# A nanobody against a Bacteroides diguanylate cyclase

The surface that this nanobody covered on a Bacteroides diguanylate cyclase consisted of helices and a connecting loop, with aromatic and aliphatic side chains lying among many acidic ones.

Target sequence: MYRDLFMTEDEELKARIEAAKKDLSFFSLYWDDIQNTDWISNEELEEGINDCLDDLNDAQDKLNENGSPP

Starting nanobody: QVQLQESGGGLVQAGDSLRLSCTTSGSLSSFFFVGWFRQAPGEEREFGASINDGGGTLYADSVKGRFTISRDNAKNTVYLQMNSLKAEDTAVYYCAALSRRRGGFGLGYDYWGQGTQVTVSS

Folding the sequences together gives this model.
Amino acid sequence: MYRDLFMTEDEELKARIEAAKKDLSFFSLYWDDIQNTDWISNEELEEGINDCLDDLNDAQDKLNENGSPP
Amino acid sequence: QVQLQESGGGLVQAGDSLRLSCTTSGSLSSFFFVGWFRQAPGEEREFGASINDGGGTLYADSVKGRFTISRDNAKNTVYLQMNSLKAEDTAVYYCAALSRRRGGFGLGYDYWGQGTQVTVSS
């Protein structure tokens, strides 16, 4: 199968970093509202933040191994 | 294969009310979050409102007090009641849904509708 469009591993890793940053920005922006509503529990918020940080760290580590600048 | 279908968009005047609907092809109760996002021309997609499977809600500051999200599991439908509409509410409105999984993102919704246009004229 011929493919004209191919995203490199580095481009995929950068996209994962940007997605995680957007989620962290959302949690930061709505931090007080989340604390005052029943939308998610504090445990669920902590899990969401940790998942974002794990994705950031994992993707950045792989970019560093590939020699790509941040 | 989940499909989300928005409906209820249209052209209205400032001060009017409008109700959007988002109907899911599967059981609505299988989603942890269903939310509404909006995108005006030349802008990034913006969070509007979200409702969890227990009925808990979260709203953007720009719509608090004017918009109400609700769900009807029997009809597999989530609603966005929009009151006191302003020209600034003009946007394409997208329904989005997230099935909770271990390791999921809070904003990383898995499924998106095609959008419905809301235009508010002065």

Residues are numbered sequentially along each chain, not by an antibody scheme. All structures and binding outcomes were computed rather than measured.

At the start, the binder's CDR1 and CDR2 met the target loop around Trp39, its framework lay against target Phe26 and Tyr30, and CDR3 reached target Asp23 and Asp55. Each round edited the baseline, meaning the best design so far.

## The Trp39 loop and the acidic helices

Round 1 built S50M+G103I from the starting design, in which binder Ser50 packed against and hydrogen-bonded to target Trp39, while Gly103 grazed target Asp51. The variant was predicted to be the weaker binder. Met50 kept the packing without the hydrogen bond, Ile103 only brushed target Asp23, and binder Asn52 lost its bond to the target's Asp38 backbone. The lost polar contacts may explain the decline, and the edits were dropped.

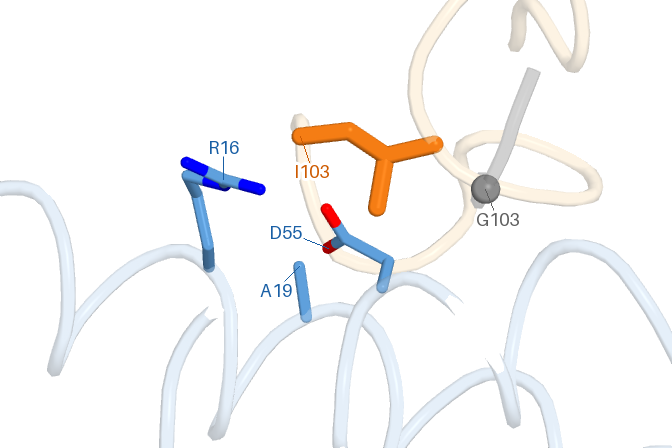
G103I near target Arg16, Ala19 and Asp55, with the old binder laid onto the new pose, the old side chain gray, the new one orange and target residues blue. Only one of the repeated predictions is pictured each time, with dashes for its possible hydrogen bonds; the text follows the consensus of the predictions, so the two can differ.

Round 2 introduced N52S+G108R. Binder Asn52 had packed against target Trp39 and bonded to the backbone there and at Asp38, while Gly108 had scarcely reached target Asp23. With these edits, predicted affinity rose, and the variant became the baseline. Ser52 retained the Trp39 contacts. Arg108 lay against target Ala19 and Asp23 and formed salt bridges with Asp23 and Asp55. A long cationic side chain suits such paired carboxylates and was the likelier source of the gain, although neither edit was tested alone.

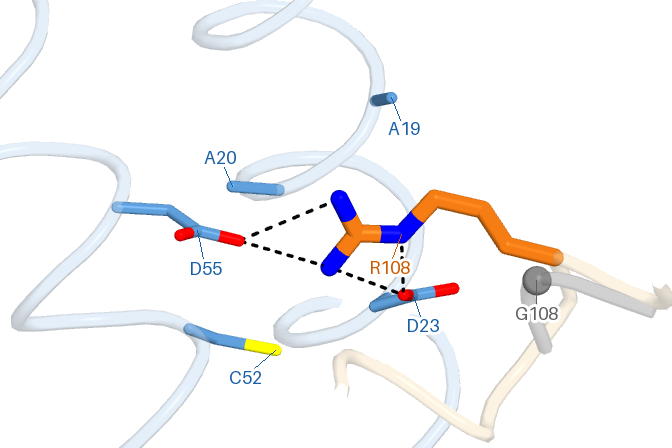
G108R beside target Ala19, Asp23 and Asp55.

Round 3 tested F105V+R108N. In the new baseline, binder Phe105 rested on target Phe27, Ile40 and Gly48, and Arg108 bridged the aspartates. The variant showed poorer predicted binding and was set aside. Val105 reached only Phe27, and Asn108 offered Asp23 a neutral hydrogen bond. Reduced packing and lost charge pairing could both have contributed.

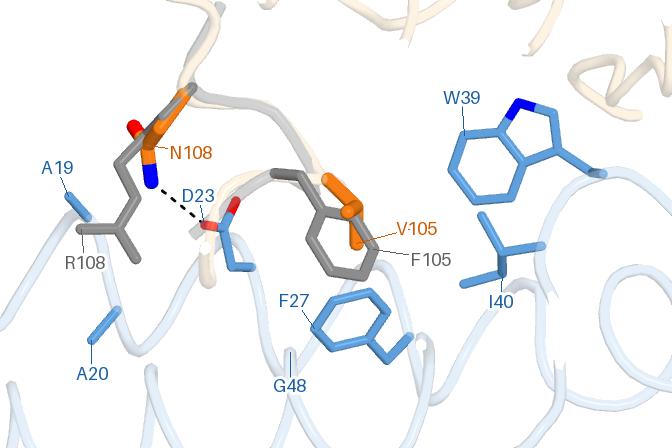
F105V+R108N with target Asp23, Phe27, Ile40 and Gly48.

## The hydrophobic patch around Phe26

Round 4 made the single edit L58F in CDR2, where leucine had nestled among target Phe26, Tyr30, Asp33, Ile34 and Trp39. In the presence of L58F, modelled binding appeared greatly diminished. The variant could not be placed reliably on the target, so its contacts were unknown. The larger ring may have fitted poorly in this version of the binder, and the baseline kept leucine.

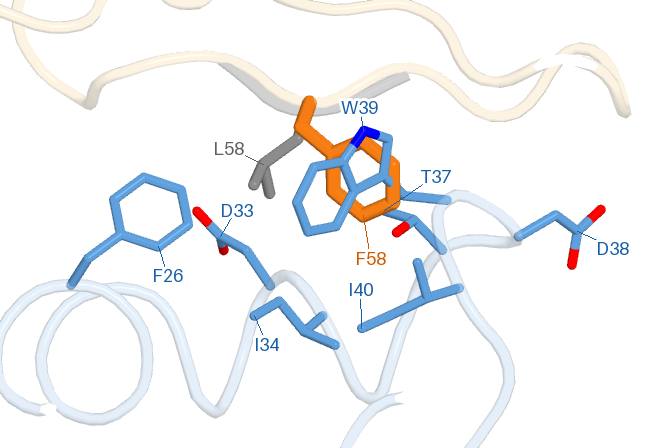
L58F laid onto the earlier pose, near target Phe26, Asp33, Ile34 and Trp39.

## CDR3 along the helices

Round 5 combined R102G+L107G+R108L. Binder Arg102 had skimmed target Asp51, Leu107 had packed against target Lys22 and Phe26 with a backbone bond to Asp23, and Arg108 had held its salt bridges. The variant was expected to bind less strongly and was discarded. Gly102 made no lasting contact, Gly107 kept only the backbone bond, and Leu108 hardly met Asp23. New packing of binder Phe32 on target Ile40 apparently could not offset these losses.

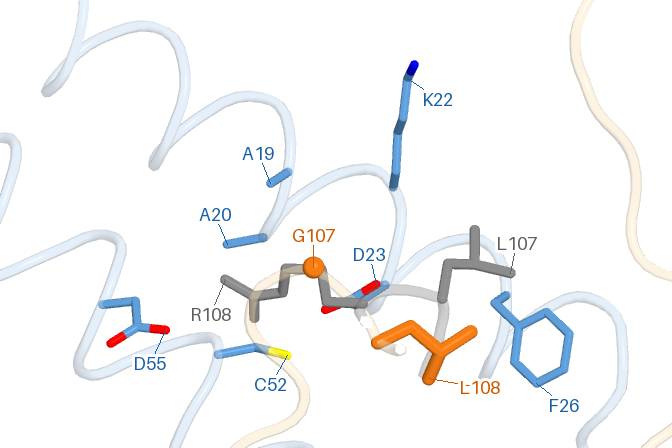
L107G+R108L with target Lys22, Asp23, Phe26 and Asp55.

Round 6 tried R101H+G106L+R108N. Binder Arg101 had leaned on target Glu44, Gly106 had lightly touched target Asp23, Phe26 and Phe27, and Arg108 had paired with the aspartates. In terms of predicted binding, this was a step backward from the baseline, which stood. Leu106 gained packing on Phe27 and a backbone bond to Asp23, but His101 lost steady contact, Asn108 made only glancing ones, and binder Leu58 left target Tyr30. The missing salt bridges were again a plausible cause.

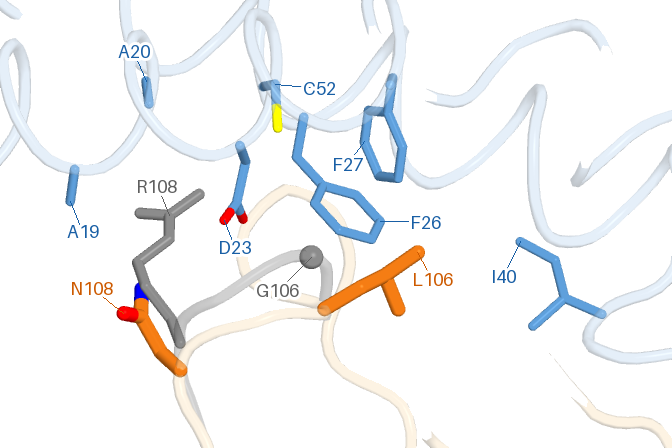
G106L+R108N with target Ala19, Asp23 and Phe27.

Round 7 built G104L from the baseline, whose glycine had only brushed target Asp23 and Asp51. This variant was predicted to be the stronger binder and was carried forward. Leu104 packed against target Phe27, Glu44 and Gly48, and its backbone bonded to Asp51. Binder Phe32 also gained packing on target Ile40, and binder Arg100 a salt bridge to target Glu47. Here the gain belonged to one edit. A helical glycine such as Gly48 leaves a hollow in the surface, which the leucine probably filled.

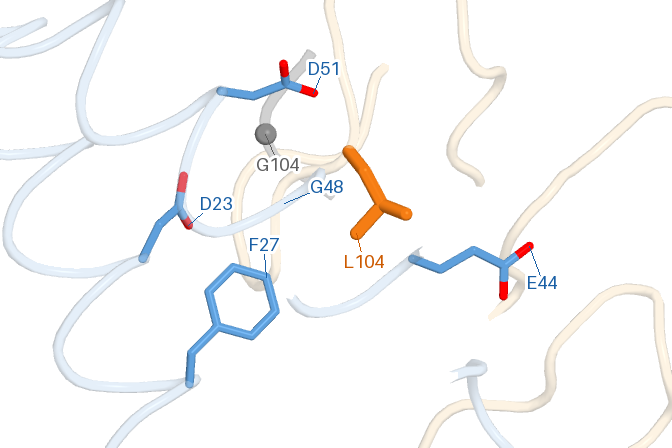
G104L beside target Phe27, Glu44, Gly48 and Asp51.

## The aromatic surface and its acidic neighbours

Round 8 introduced F33L+L58F+G103R. Binder Phe33 had covered target Trp39 and Ile40, Leu58 had occupied the hydrophobic patch, and Gly103 had grazed target Asp51. With these edits, computed affinity rose, and all three entered the baseline.

Leu33 kept only Trp39, Phe58 added target Thr37 to the leucine's contacts, and Arg103 packed against Asp51. Binder Asp61 gained a backbone bond to target Tyr30, and Phe105 gained packing on target Asp55. Meanwhile, binder Phe47 left Tyr30, and binder Lys64 and Arg100 lost their salt bridges to target Asp33 and Glu47, respectively.

The contrast with round 4 showed how much an edit's surroundings can matter. Shrinking binder residue 33 may have made room for Phe58 beside Trp39, but CDR3 had also changed, and no variant separated these effects.

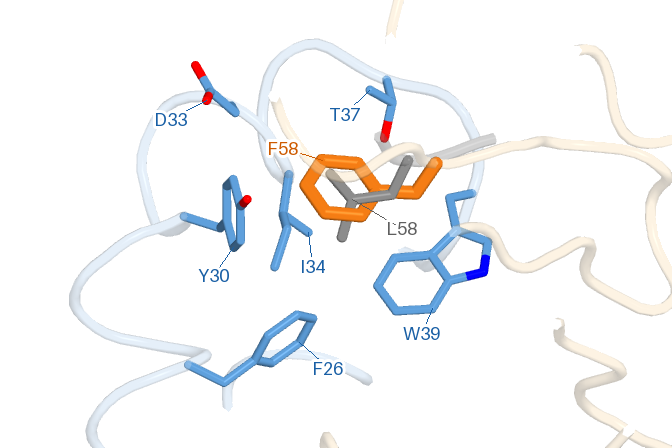
L58F among target Phe26, Tyr30, Asp33, Ile34, Thr37 and Trp39.

Round 9 tested T57Y+G106F+R108I. Binder Thr57 had skimmed target Thr37, Asp38 and Trp39, Gly106 had brushed target Asp23, Phe26 and Phe27, and Arg108 had bridged the aspartates. The variant showed much poorer predicted binding and was dropped. Tyr57 remained peripheral, while Phe106 packed against target Phe27 and Ile40 and bonded through its backbone to Asp23. Ile108 retained only target Ala19, and binder Phe105 lost target Asp51. As in round 6, extra packing at position 106 seemed unable to replace the charge pairing.

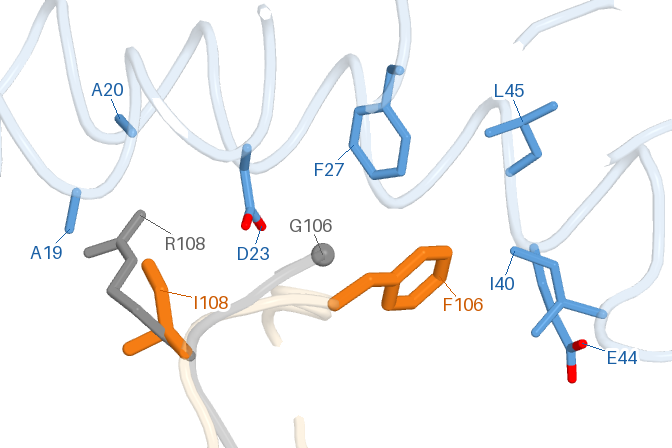
G106F+R108I with target Ala19, Asp23, Phe27 and Ile40.

Round 10 made L107Q+R108Y. Binder Leu107 had lain against target Lys22, Asp23 and Phe26, with its backbone bonded to Asp23 next to the salt bridges of Arg108. In the presence of these edits, modelled binding appeared sharply diminished, and neither was kept. The pose shifted, leaving Gln107 without a steady partner, while Tyr108 packed against Lys22 and Phe26 and bonded to their backbones. Binder Phe105 and Gly106 gained backbone bonds to Asp23, but binder Glu44, Asp61 and Leu104 lost their respective contacts with target Lys22, Tyr30 and Gly48. The original pair may therefore have helped to position the whole nanobody.

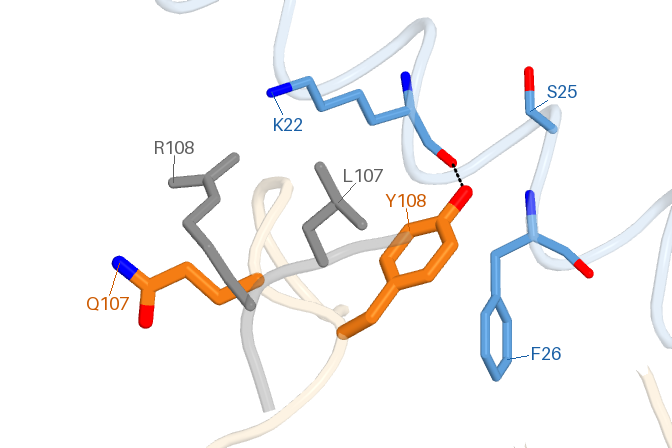
L107Q+R108Y near target Lys22, Ser25 and Phe26, with the old binder laid onto the new pose.

Round 11 enlarged two rings with F58W+F105Y. Binder Phe58 had sat in the hydrophobic patch, and Phe105 on target Asp51, Cys52 and Asp55. The variant was predicted to bind far less strongly and was rejected. No dependable pose emerged, so crowding at either site remained only a possibility.

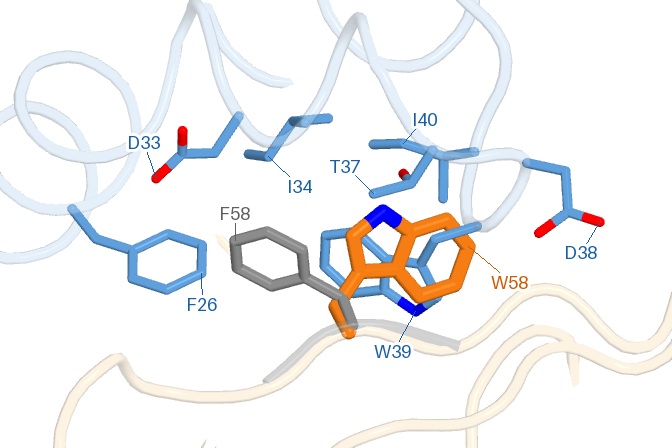
F58W laid onto the earlier pose, near target Phe26, Ile34, Thr37 and Trp39.

## Around Trp39 and across to Cys52

Round 12 combined T57K+Y109I. Binder Thr57 had lightly touched the target loop, and Tyr109 had just reached target Trp39. In terms of predicted binding, this was a large step backward, and the baseline stayed. The complex could not be modelled with confidence, and the slight original contacts did not explain the loss.

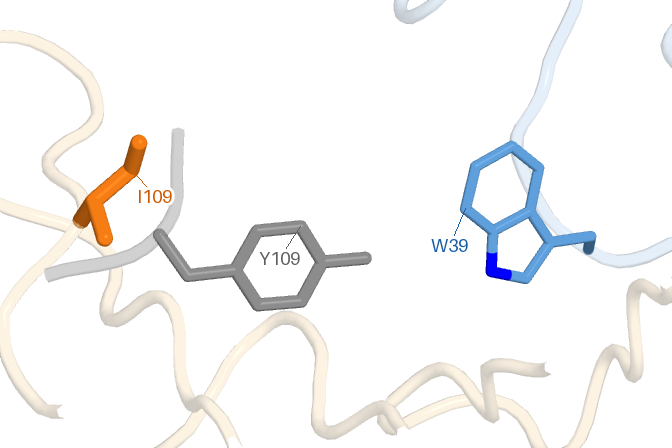
Y109I laid onto the earlier pose, beside target Trp39.

Round 13 built Y109L alone from the baseline, replacing the same tyrosine at the edge of target Trp39. The variant was predicted to be much the weaker binder, had no reliable pose and was discarded. Changing this position was thus enough for a large loss. Since the tyrosine made so little contact, it may instead have supported the shape of CDR3.

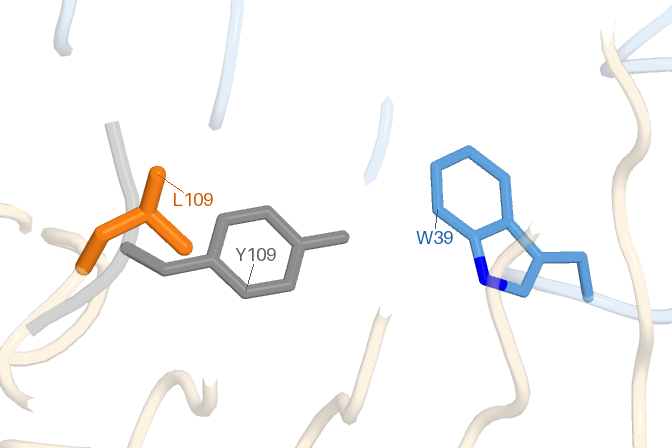
Y109L laid onto the earlier pose, beside target Trp39.

Round 14 introduced S50I+S52I. Both binder serines had packed against target Trp39 and hydrogen-bonded to it, Ser52 to its backbone. With these edits, predicted affinity fell steeply, and the serines were retained. The variant's placement was uncertain, but isoleucine lacks a hydroxyl and adds branched bulk, either of which could have disturbed the fit.

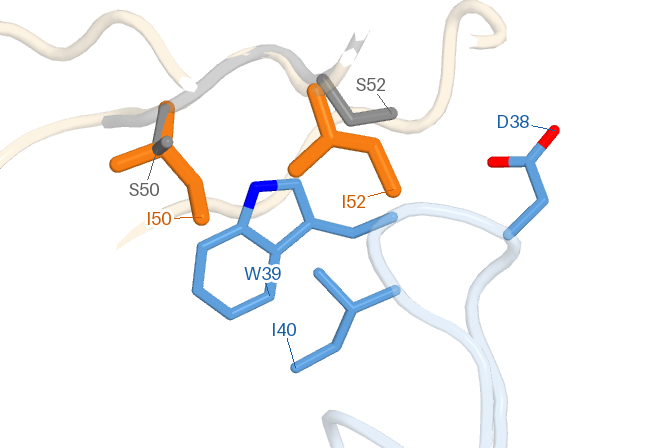
S50I+S52I laid onto the earlier pose, near target Asp38, Trp39 and Ile40.

Round 15 tested L33G+F105N. Binder Leu33 had rested on target Trp39, and Phe105 on target Asp51, Cys52 and Asp55. The variant showed far poorer computed binding and was set aside. It gave no trustworthy pose, perhaps because nonpolar surface had been removed from two parts of the interface at once.

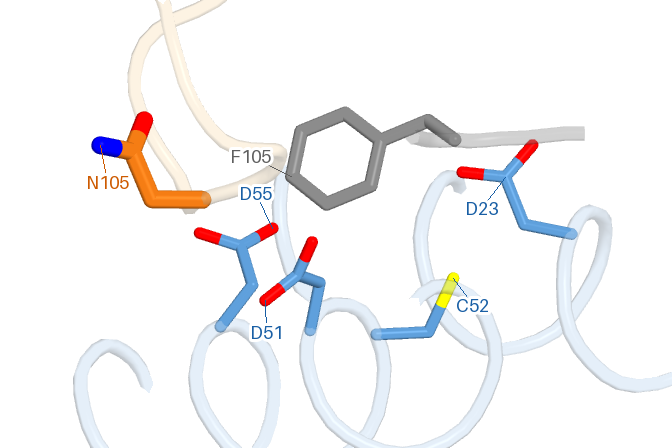
F105N laid onto the earlier pose, near target Asp23, Asp51, Cys52 and Asp55.

Round 16 made S50F+S52L, again replacing the binder serines bonded to target Trp39. In the presence of these edits, predicted binding appeared greatly diminished, and the baseline was unchanged. No convincing pose was found. Together with rounds 1 and 14, this suggested that the site preferred small hydrogen-bonding side chains to larger nonpolar ones.

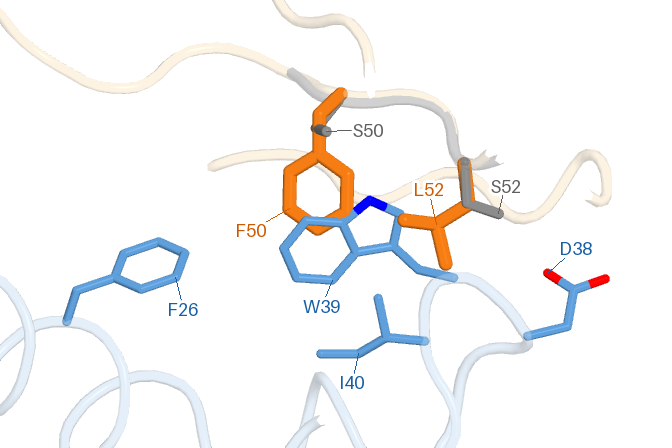
S50F+S52L laid onto the earlier pose, near target Phe26, Asp38, Trp39 and Ile40.

## The whole interface

The best design was that of round 8, carrying F33L+N52S+L58F+G103R+G104L+G108R. It was predicted to bind far better than the starting nanobody, and its interface was modelled with confidence.

Final sequence: QVQLQESGGGLVQAGDSLRLSCTTSGSLSSFFLVGWFRQAPGEEREFGASISDGGGTFYADSVKGRFTISRDNAKNTVYLQMNSLKAEDTAVYYCAALSRRRRLFGLRYDYWGQGTQVTVSS

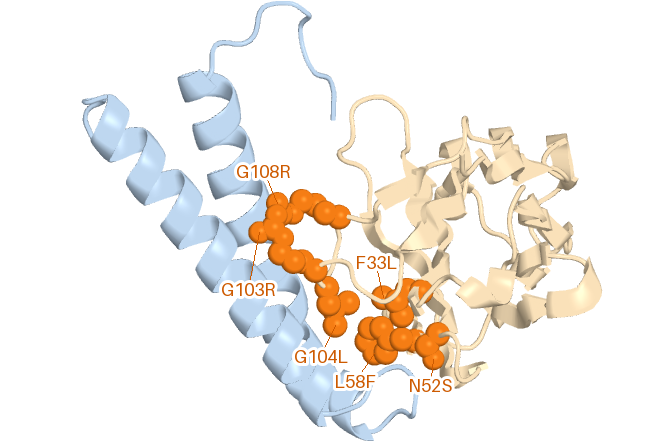
The final complex, with the target pale blue, the binder pale orange and side chains that differ from the start as orange spheres.

Around target Trp39, the predictions favored small hydrogen-bonding serines at binder positions 50 and 52, flanked by hydrophobic residues at 33 and 58. Phe58 suited the patch between target Phe26 and Trp39 in the company of binder Leu33, Arg103 and Leu104, but not in the design that lacked them.

Along the helices, they favored a CDR3 that combined packing with positive charge: leucine at 104 over target Gly48, phenylalanine at 105 by target Cys52, leucine at 107 against target Phe26, and arginine at 108 between target Asp23 and Asp55. Every variant that replaced this arginine fared worse, although each carried other edits too.

The predictions argued against giving up that charge for extra packing, putting bulky nonpolar groups in place of the serines, or enlarging the rings at binder positions 58 and 105 together. They also disfavored combinations that cut down the hydrophobic side chains at 105 or 107, and aliphatic replacements for binder Tyr109, despite its faint contact with the target.